Interviewer: An arginine on one helix of our target, a putative death-on-curing protein from Bacillales, meets both chains of the starting antibody Fv.

The target sequence: MVYYLTAEEIIFLHYTIMEMYDDAEQAGIKFPDKFAWMLERPKTKLFGEEQFPSIIEKACCYYHSIATGHIFHNGNKRTALAVFVTFLDLNGYELTMTNKEAEDFTVYLAEDAKFRGNDCIQHLVRELKDYIRPIQKQKE

The starting Fv: VH: EVQLEQSGAELMKPGASVKISCKATGYSITDYAMEWIKQRPGHSLEWIGEIDLQFNVIYYNEKVKGKVTFTADASSNTAYMQLSSLTSEDSAVYYCARMNRKDFYWGQGTTLTVSS VL: DIELTQSPATLSVTPGDSVSLSCRASQSVSNSLHWYQQKSHESPRLLIKYASTLVSGIPSRFSGSGSGTDFTLSINSVETEDFGVYFCQQVYLDPWTFGGGTKLDIK

The two are predicted to dock like this:
């Protein structure tokens, strides 16, 4: 069972991130239609078939949509990373990048032409899969 | 302490098939993708493809599709590459490698000679 | 496929010289480029990852620079143990590809 993030949860993350960086006056949704699409993208079905069946693919849908979609007035990269990590965590995975590595990757995702085509989610999964691990629950 | 130990050199006839093994120690092959690399004498290195047991995916270089099959046995922590319908163009050193993010490990190489 | 062109093909130097090896990609590979050293009868040894990150245990006389299509491996004050072939590799898009190599000969 997949835990999908709600609009309220993503908005909360966005404003929290913006407050943390003293950018709260620049917070808020800029393009509501893009925000709505971002919420639905990970659930996309075609003829009853999920287009993003794995947790990593769904996480990359959130990450890509927010990082590249200009959904918010500002803080899109920071919000994208926060949402990505939060979705992974809620679904039993962790990102093993350092903070610096993750920040640099988010800039790369937002700017590189590789992530602007029809196969952008597959390309993103291909690069990120080695940094995503199941959370170790049992250490006893 | 991570090591990739490959099977020994092979001398094969054209038309035969061969299976090269790569045993990992120091980690589980279910946690990291395994790459396979070909190096012919006097030629550059060529990426053959990747098997990823964590995500249950296999990527083949399109140029070797139909020639190569990747398998693995998690219980023995060993990856395999099978080459079919051997020709002299398959004579090379073959490497397995782990090429993920921070740490890169290469096997010692397996020399395949296909002679008429 | 992304083609990587290395130059020069062979470089002969005296120990103590400083050298630069070139790798050019047929299209942008961002910083997704690695540098390897391979000695005779050995598997490749990673020197530089992601264009400029020196691998732990590699001498500081090695450095990498560049992004996009043009990349350089630099060796300050070459030592006799640096003899071998140097390869670049891109990991930006499948299939991953390697350059043809630069052979470094020590006079």
């Amino acid at each position: 069972m997949v835990y999908y993030l709600t609009a309220e949860e993503i908005i909360f993350l966005h404003y929290t991130i913006m407050e943390m960086y003293d950018d709260a006056e620049q917070a808020g949704i800029k393009f509501p239609d893009k925000f709505a699409w971002m919420l639905e993208r990970p659930k996309t079905k075609l003829f009853g078939e999920e287009q993003f069946p794995s947790i990593i693919e769904k996480a990359c849908c959130y990450y890509h949509s927010i990082a590249t979609g200009h959904i918010f007035h500002n803080g899109n990269k920071r919000t994208a990373l926060a949402v990505f990590v939060t979705f992974l965590d809620l679904n039993g995975y962790e990102l093993t990048m350092t903070n610096k590595e993750a920040e640099d990757f988010t800039v790369y995702l937002a700017e590189d032409a590789k992530f602007r085509g029809n196969d952008c989610i597959q390309h993103l999964v291909r690069e990120l899969k080695d940094y995503i691990r199941p959370i170790q629950k049992q250490k006893e | 302490e991570v090591q990739l130990e490959q099977s020994g050199a092979e001398l094969m006839k054209p038309g035969a098939s061969v299976k090269i093994s790569c045993k990992a120690t120091g980690y589980s092959i279910t946690d990291y993708a395994m790459e396979w690399i070909k190096q012919r004498p006097g030629h550059s290195l060529e990426w053959i493809g990747e098997i990823d047991l964590q995500f249950n995916v296999i990527y083949y270089n399109e140029k070797v599709k139909g020639k190569v099959t990747f398998t693995a046995d998690a219980s023995s922590n060993t990856a395999y590459m099978q080459l079919s319908s051997l020709t002299s163009e398959d004579s090379a050193v073959y490497y397995c490698a782990r090429m993920n993010r921070k740490d890169f490990y290469w096997g010692q190489g397996t020399t395949l000679t296909v002679s008429s | 496929d992304i083609e990587l062109t290395q130059s020069p093909a062979t470089l002969s130097v005296t120990p103590g010289d400083s050298v630069s090896l070139s790798c050019r990609a047929s299209q942008s590979v961002s910083n997704s480029l690695h540098w390897y050293q391979q000695k005779s009868h050995e598997s490749p040894r990673l020197l530089i990852k992601y264009a400029s990150t020196l691998v732990s245990g590699i001498p500081s006389r090695f450095s990498g620079s560049g992004s996009g299509t043009d990349f350089t491996l630099s060796i300050n004050s070459v030592e006799t143990e640096d003899f071998g072939v140097y390869f670049c590799q891109q990991v930006y898009l499948d299939p991953w590809t390697f350059g043809g190599g630069t052979k470094l000969d020590i006079k």

What surrounds that arginine?

Designer: Every complex here is a computed model, and every binding outcome is a prediction rather than a measurement. Numbering is sequential along each chain; H: and L: mark the binder's heavy and light chains, and target residues have no prefix.

The arginine, Arg126, forms salt bridges with H:Glu50 and L:Asp94 and lies against H:Tyr59 and L:Trp96. Nearby Lys129 pairs with H:Glu50 and H:Asp52. H:Phe55 rests against Ile56 and Lys129, while L:Tyr92 meets Tyr108, Asp112 and Lys114.

Interviewer: Call the best design so far the parent sequence. Where does H:Y32D + H:A33V + H:Y59M + L:S30N stand relative to it?

Designer: Far behind in predicted binding, so the parent stays. The mutant gives up the tyrosine rings against Arg133 and Arg126, enlarges a side chain beside Lys129 and alters the one touching Tyr108. It cannot be placed reliably on the target. Lost aromatic packing may contribute, but no replacement is isolated.

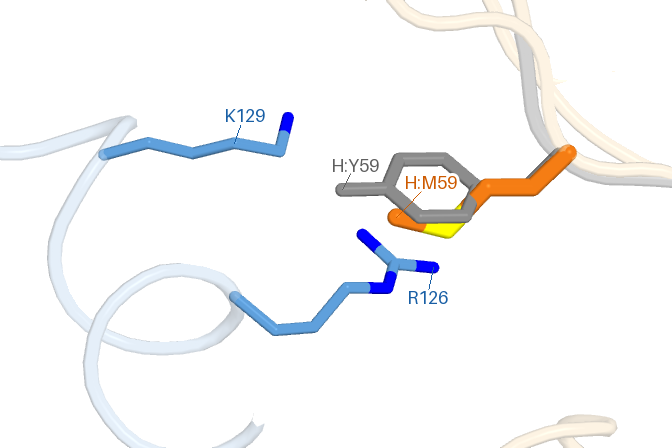
H:Y59M overlaid on the parent's pose, with the old side chain gray, the new one orange, and target Arg126 and Lys129 blue. Only one of the repeated predictions is pictured each time, with dashes for its possible hydrogen bonds; a bond that most other predictions lack is treated as absent in the text.

Interviewer: Does H:D52N + H:Q54N + H:N56D + H:R101K gain or lose affinity?

Designer: It gains predicted affinity and becomes the parent sequence. In CDR-H2, H:Asn52 gives up the salt bridge to Lys129 but also removes a negative charge near Asp130. H:Asn54 trades a hydrogen bond to the Ile132 backbone for contact with Pro134, H:Asp56 grazes Ser54, and H:Lys101 keeps the contact with Tyr131.

The binder also shifts, bringing H:Ala33 against Lys129 and letting H:Glu35 bridge both Arg126 and Lys129. Better placement of charge plausibly explains the gain, though the credit belongs to the whole set.

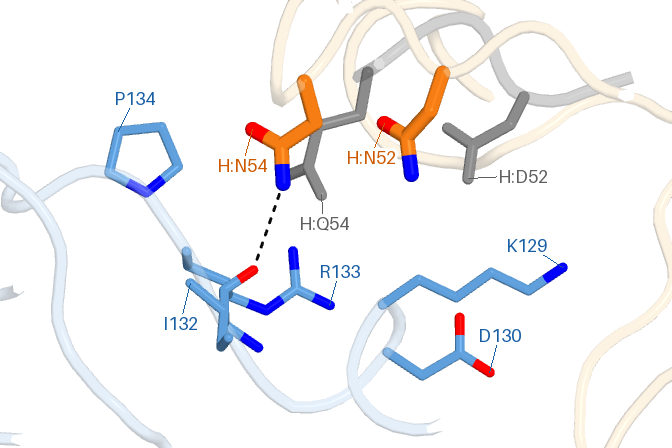
H:Q54N and H:D52N with target Lys129, Asp130, Ile132 and Pro134.

Interviewer: Does H:N54D favour or disfavour binding?

Designer: It disfavours binding in the prediction and is dropped. The aspartate, similar in shape but charged, still touches Pro134, and its backbone gains a hydrogen bond to Tyr93. These contacts do not explain the loss.

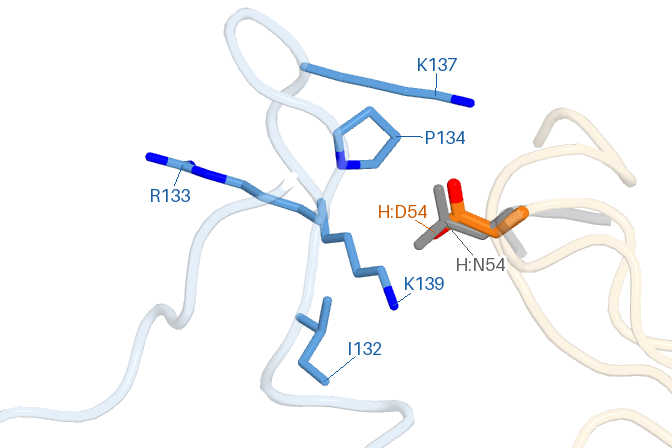
H:N54D with target Ile132, Arg133 and Pro134.

Interviewer: After H:N52D + H:N54E + H:V57I + L:W96Y, does the binder attach better?

Designer: No, it is predicted to attach far less well. H:Asp52 recovers its salt bridge to Lys129, and L:Tyr96 hydrogen-bonds to Arg126. However, H:Glu54 only brushes Pro134 and its neighbours, and H:Ile57 remains marginal. H:Glu35 loses both salt bridges, and H:Ala33 its packing against Lys129. Those contacts are also missing from the starting design, so an acid at H:52 may favour a poorer arrangement around Lys129.

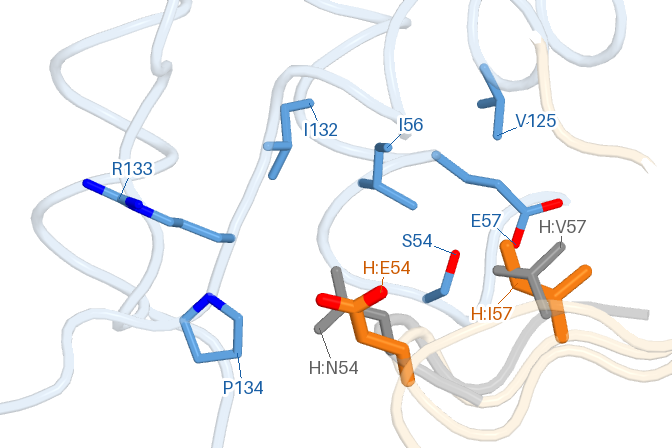
H:N54E and H:V57I with target Ser54, Ile56, Ile132 and Pro134.

Interviewer: What is the expected outcome of H:F55L + H:V57A + L:Y92M?

Designer: Greatly diminished binding is expected. In the parent, H:Phe55 sits among Ile56, Tyr93, Lys129 and Ile132, H:Val57 skims the surface, and L:Tyr92 hydrogen-bonds to the loop carrying Asp112 and Lys114. Both rings go at once and the valine is shortened. With no dependable model of the complex, the cause stays open.

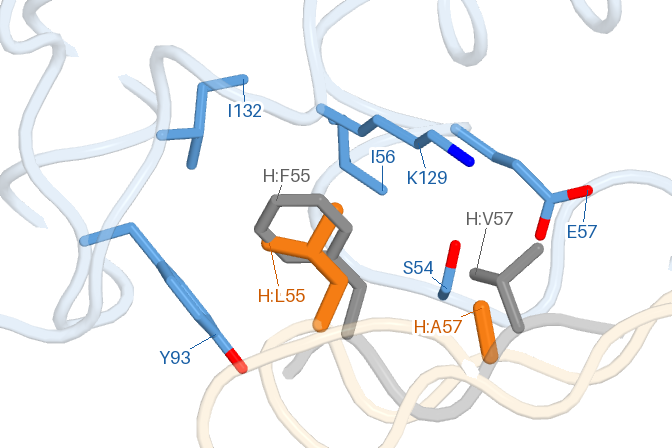
H:F55L and H:V57A with target Ile56, Glu57, Tyr93 and Ile132.

Interviewer: Where does L:D94R stand against the parent sequence?

Designer: Far behind, by prediction. L:Asp94 in CDR-L3 forms a salt bridge with Arg126, hydrogen-bonds to Gln122 and, through its backbone, to His123. The mutant's position is uncertain, but the likely problem is charge reversal: a long, positive side chain replaces an acidic partner of Arg126.

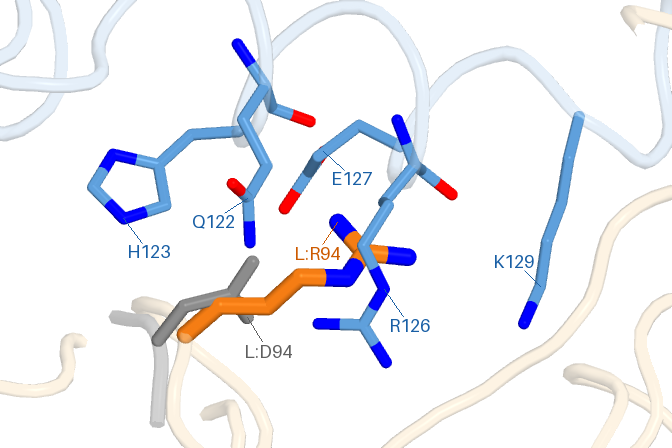
L:D94R overlaid on the parent's pose, with target Gln122, His123 and Arg126.

Interviewer: Does H:D31Q + H:M99F + L:Y92M + L:L93I gain or lose affinity?

Designer: It loses a great deal of predicted affinity, and no clear binding arrangement emerges. In the parent, H:Asp31 has no stable contact, the H:Met99 backbone bonds to Lys129, L:Tyr92 holds the Asp112 loop, and L:Leu93 lies against Lys114 and His123. A rigid ring at H:99 or branching near the backbone at L:93 could disturb these binder loops, but the effects cannot be separated.

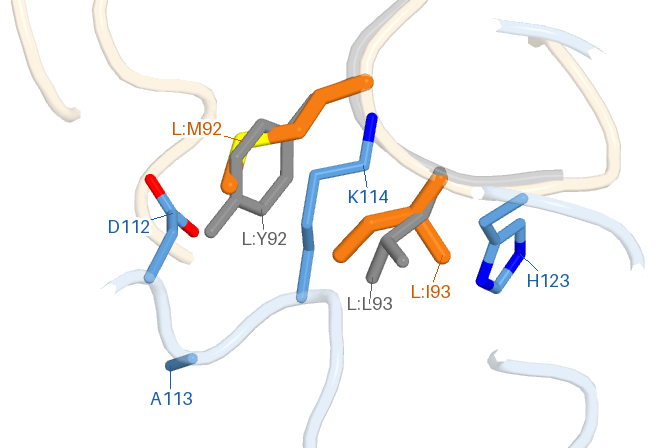
L:Y92M and L:L93I with target Asp112, Lys114 and His123.

Interviewer: Does H:N54S + H:N100Y + L:Y92I + L:L93V favour binding or disfavour it?

Designer: It strongly disfavours computed binding. It shortens the side chain at Pro134, puts a large ring where H:Asn100 meets Asp130, and installs adjacent beta-branched residues where CDR-L3 meets Lys114. Any of these might spoil the fit; the model is too uncertain to show new contacts.

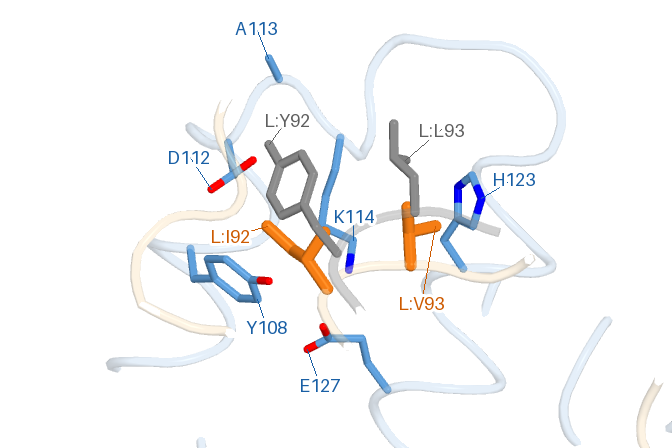
L:Y92I and L:L93V with target Asp112, Lys114 and His123.

Interviewer: With H:F55L alone, does the binder attach better?

Designer: Yes, it is predicted to attach better, and this becomes the parent sequence. Leucine keeps the contacts with Ile56, Tyr93, Lys129 and Ile132, while H:Val57 now settles against Glu57. This largely hydrophobic patch apparently needs no ring, and a smaller side chain may let CDR-H2 sit more snugly. The earlier loss with H:F55L therefore probably comes from its companion replacements or their combination.

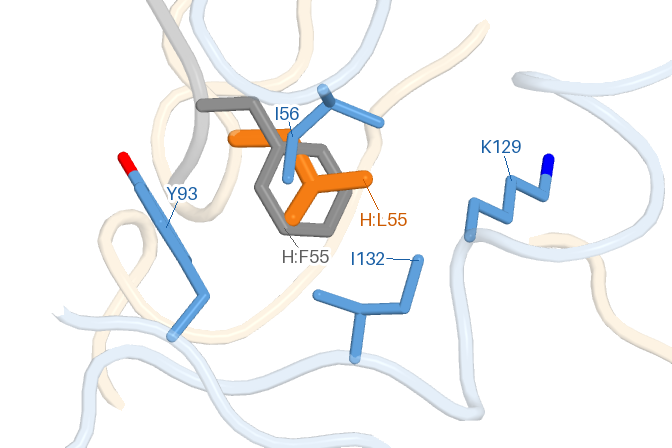
H:F55L with target Ile56, Tyr93, Lys129 and Ile132.

Interviewer: What outcome is expected from H:M34I?

Designer: Binding is expected to be about unchanged, so the parent stays. Neither methionine nor isoleucine at this CDR-H1 position makes lasting contact with the target, which fits a neutral exchange of hydrophobic side chains.

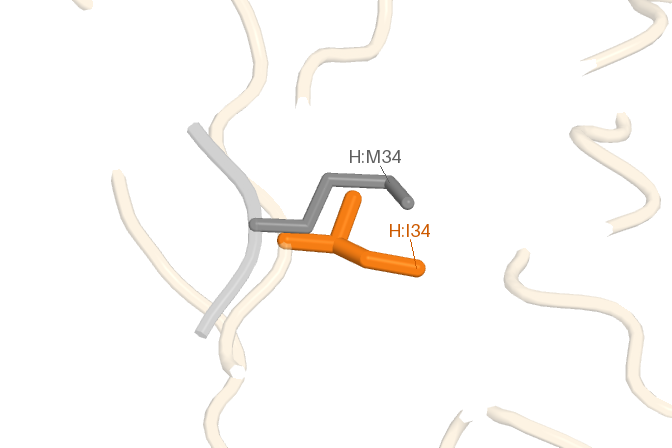
H:M34I, with no target residue close enough to be drawn.

Interviewer: Where does L:Y92Q stand relative to the parent sequence?

Designer: About level in predicted binding, and tyrosine is retained. Glutamine loses the hydrogen bond to Asp112 and the packing against Lys114, but its backbone still bonds to Lys114. That backbone contact may matter more than the ring, so the earlier losses involving methionine or isoleucine here cannot simply be blamed on removing tyrosine.

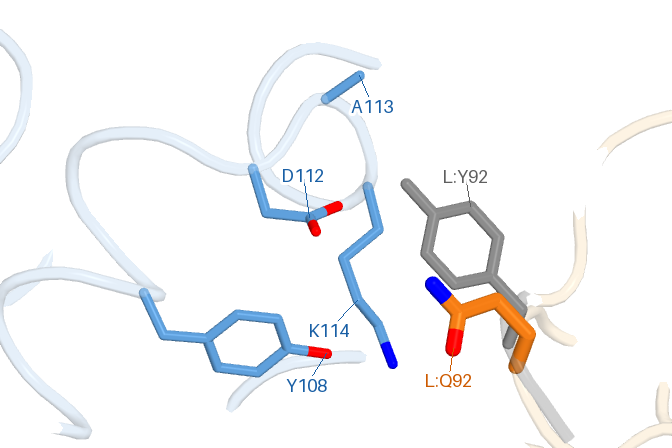
L:Y92Q with target Tyr108, Asp112 and Lys114.

Interviewer: Does H:E50D + H:N54D + H:Y59S gain or lose affinity?

Designer: Predicted affinity falls sharply, with no trustworthy placement on the target. In the parent, H:Glu50 bridges Arg126 and Lys129, and H:Asn54 now bonds to the Ile132 backbone. H:Tyr59 hydrogen-bonds to Glu57 while covering Gln122, Val125 and Arg126. H:Asp50 keeps the charge but may lack the reach, serine cannot cover a tyrosine's surface, and H:N54D is unfavourable alone in the previous parent.

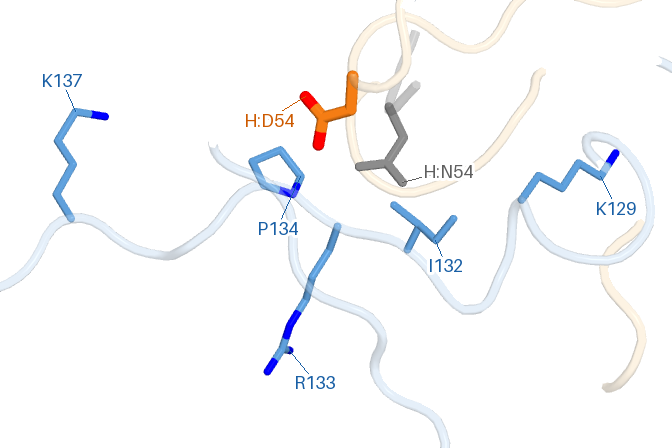
H:N54D with target Lys129, Ile132 and Pro134.

Interviewer: Is binding favoured or disfavoured by H:Y32R + H:N100R + L:V91T + L:W96H?

Designer: Heavily disfavoured, according to the prediction. In the parent, H:Tyr32 and L:Val91 only graze Arg133 and Glu127 respectively, H:Asn100 touches Asp130, and L:Trp96 lies against Arg126. Although Asp130 might seem to invite an arginine, the new positive charges could be repelled by Arg126, Lys129 and Arg133. That remains conjecture, because the mutant's contacts are unresolved.

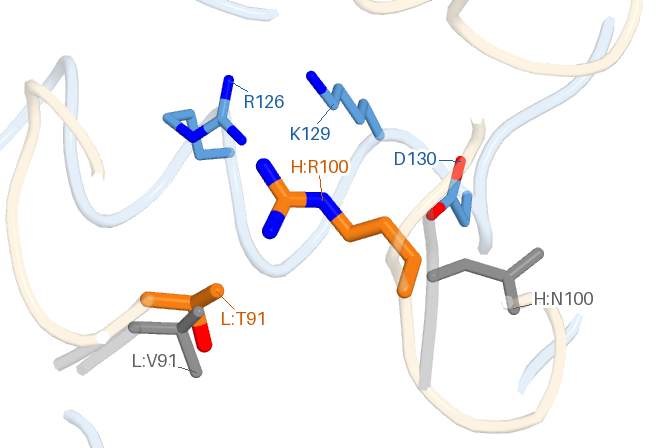
H:N100R and L:V91T with target Arg126, Lys129 and Asp130.

Interviewer: After H:E50D + H:N54Y + H:Y59K + L:L93N, does the binder attach better?

Designer: No, it is predicted to attach much less well, and its orientation is unclear. Beside Arg126, an acid is shortened and a ring becomes a positive lysine. Bulky tyrosine replaces the asparagine bonded to Ile132, and polar asparagine replaces the leucine against Lys114 and His123. Poorer charge pairing and lost packing are both plausible causes.

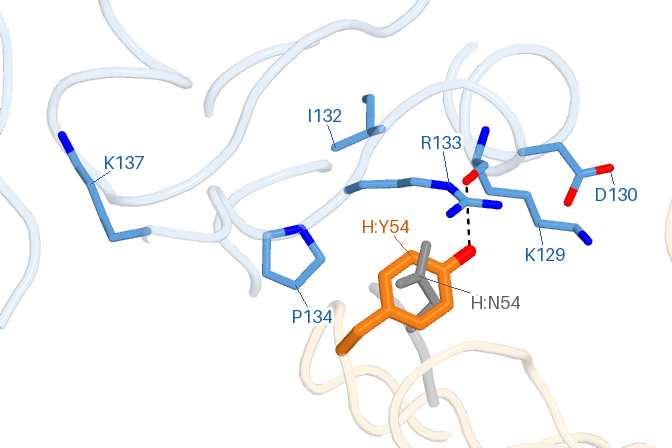
H:N54Y with target Ile132, Arg133 and Pro134.

Interviewer: What is the expected outcome of H:M34I + H:N100T + L:W96E?

Designer: Improved binding is expected, and all three replacements are kept. L:Glu96 exchanges tryptophan's packing against Arg126 for a salt bridge. H:Thr100 touches Asp130 as asparagine does, and H:Ile34 still has no stable contact. The gain comes despite H:Ala33 and the H:Met99 backbone losing their contacts with Lys129. Since H:M34I is neutral alone, the new salt bridge is the likeliest explanation, though H:N100T may contribute.

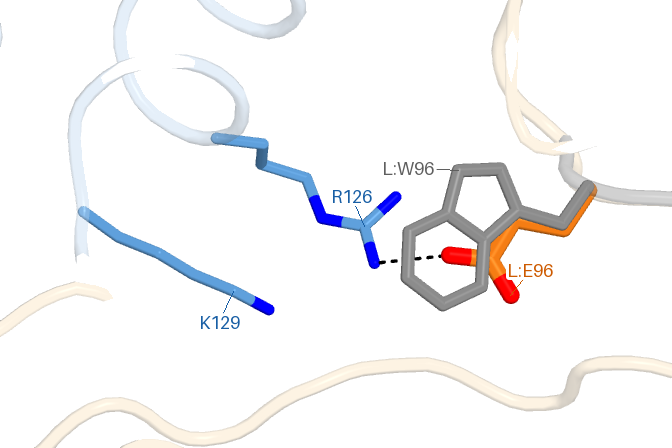
L:W96E with target Arg126 and Lys129.

Interviewer: Which design is best overall?

Designer: That one, which combines H:M34I + H:D52N + H:Q54N + H:F55L + H:N56D + H:N100T + H:R101K + L:W96E. It is predicted to bind far better than the start, with a confidently modelled interface.

Its sequence: VH: EVQLEQSGAELMKPGASVKISCKATGYSITDYAIEWIKQRPGHSLEWIGEINLNLDVIYYNEKVKGKVTFTADASSNTAYMQLSSLTSEDSAVYYCARMTKKDFYWGQGTTLTVSS VL: DIELTQSPATLSVTPGDSVSLSCRASQSVSNSLHWYQQKSHESPRLLIKYASTLVSGIPSRFSGSGSGTDFTLSINSVETEDFGVYFCQQVYLDPETFGGGTKLDIK

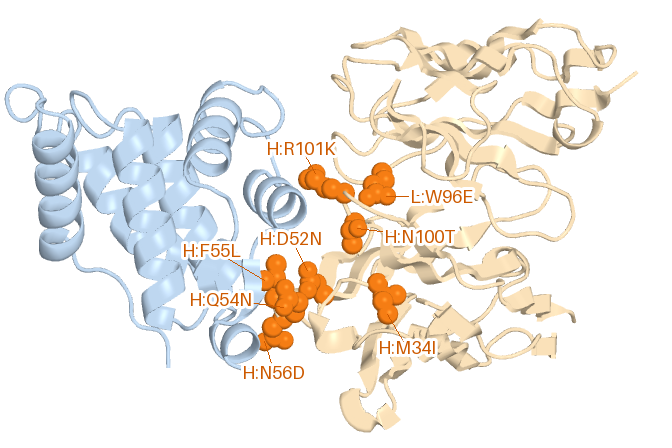
The final complex, with the target pale blue, the binder pale orange and side chains that differ from the start as orange spheres.

Interviewer: What does this target want from a binder?

Designer: The predictions favour well-placed acids around Arg126 and Lys129. H:Glu35 and H:Glu50 bridge both, while L:Asp94 and L:Glu96 pair with Arg126. Around them, the favoured design has leucine at H:55 in the hydrophobic patch, tyrosine at H:59 along the helix, leucine at L:93 against Lys114 and His123, and neutral asparagine at H:54 by the Ile132 backbone. In CDR-H3, compact H:Thr100 touches Asp130 and H:Lys101 pairs with Glu127. L:92 accepts tyrosine or glutamine, both keeping the backbone bond to Lys114.

The predictions argue most directly against arginine at L:94 and aspartate at H:54. Less certainly, because the evidence comes from combined replacements, they discourage restoring the acid at H:52 near Asp130, shortening H:Glu50, and replacing H:Tyr59 or L:Leu93.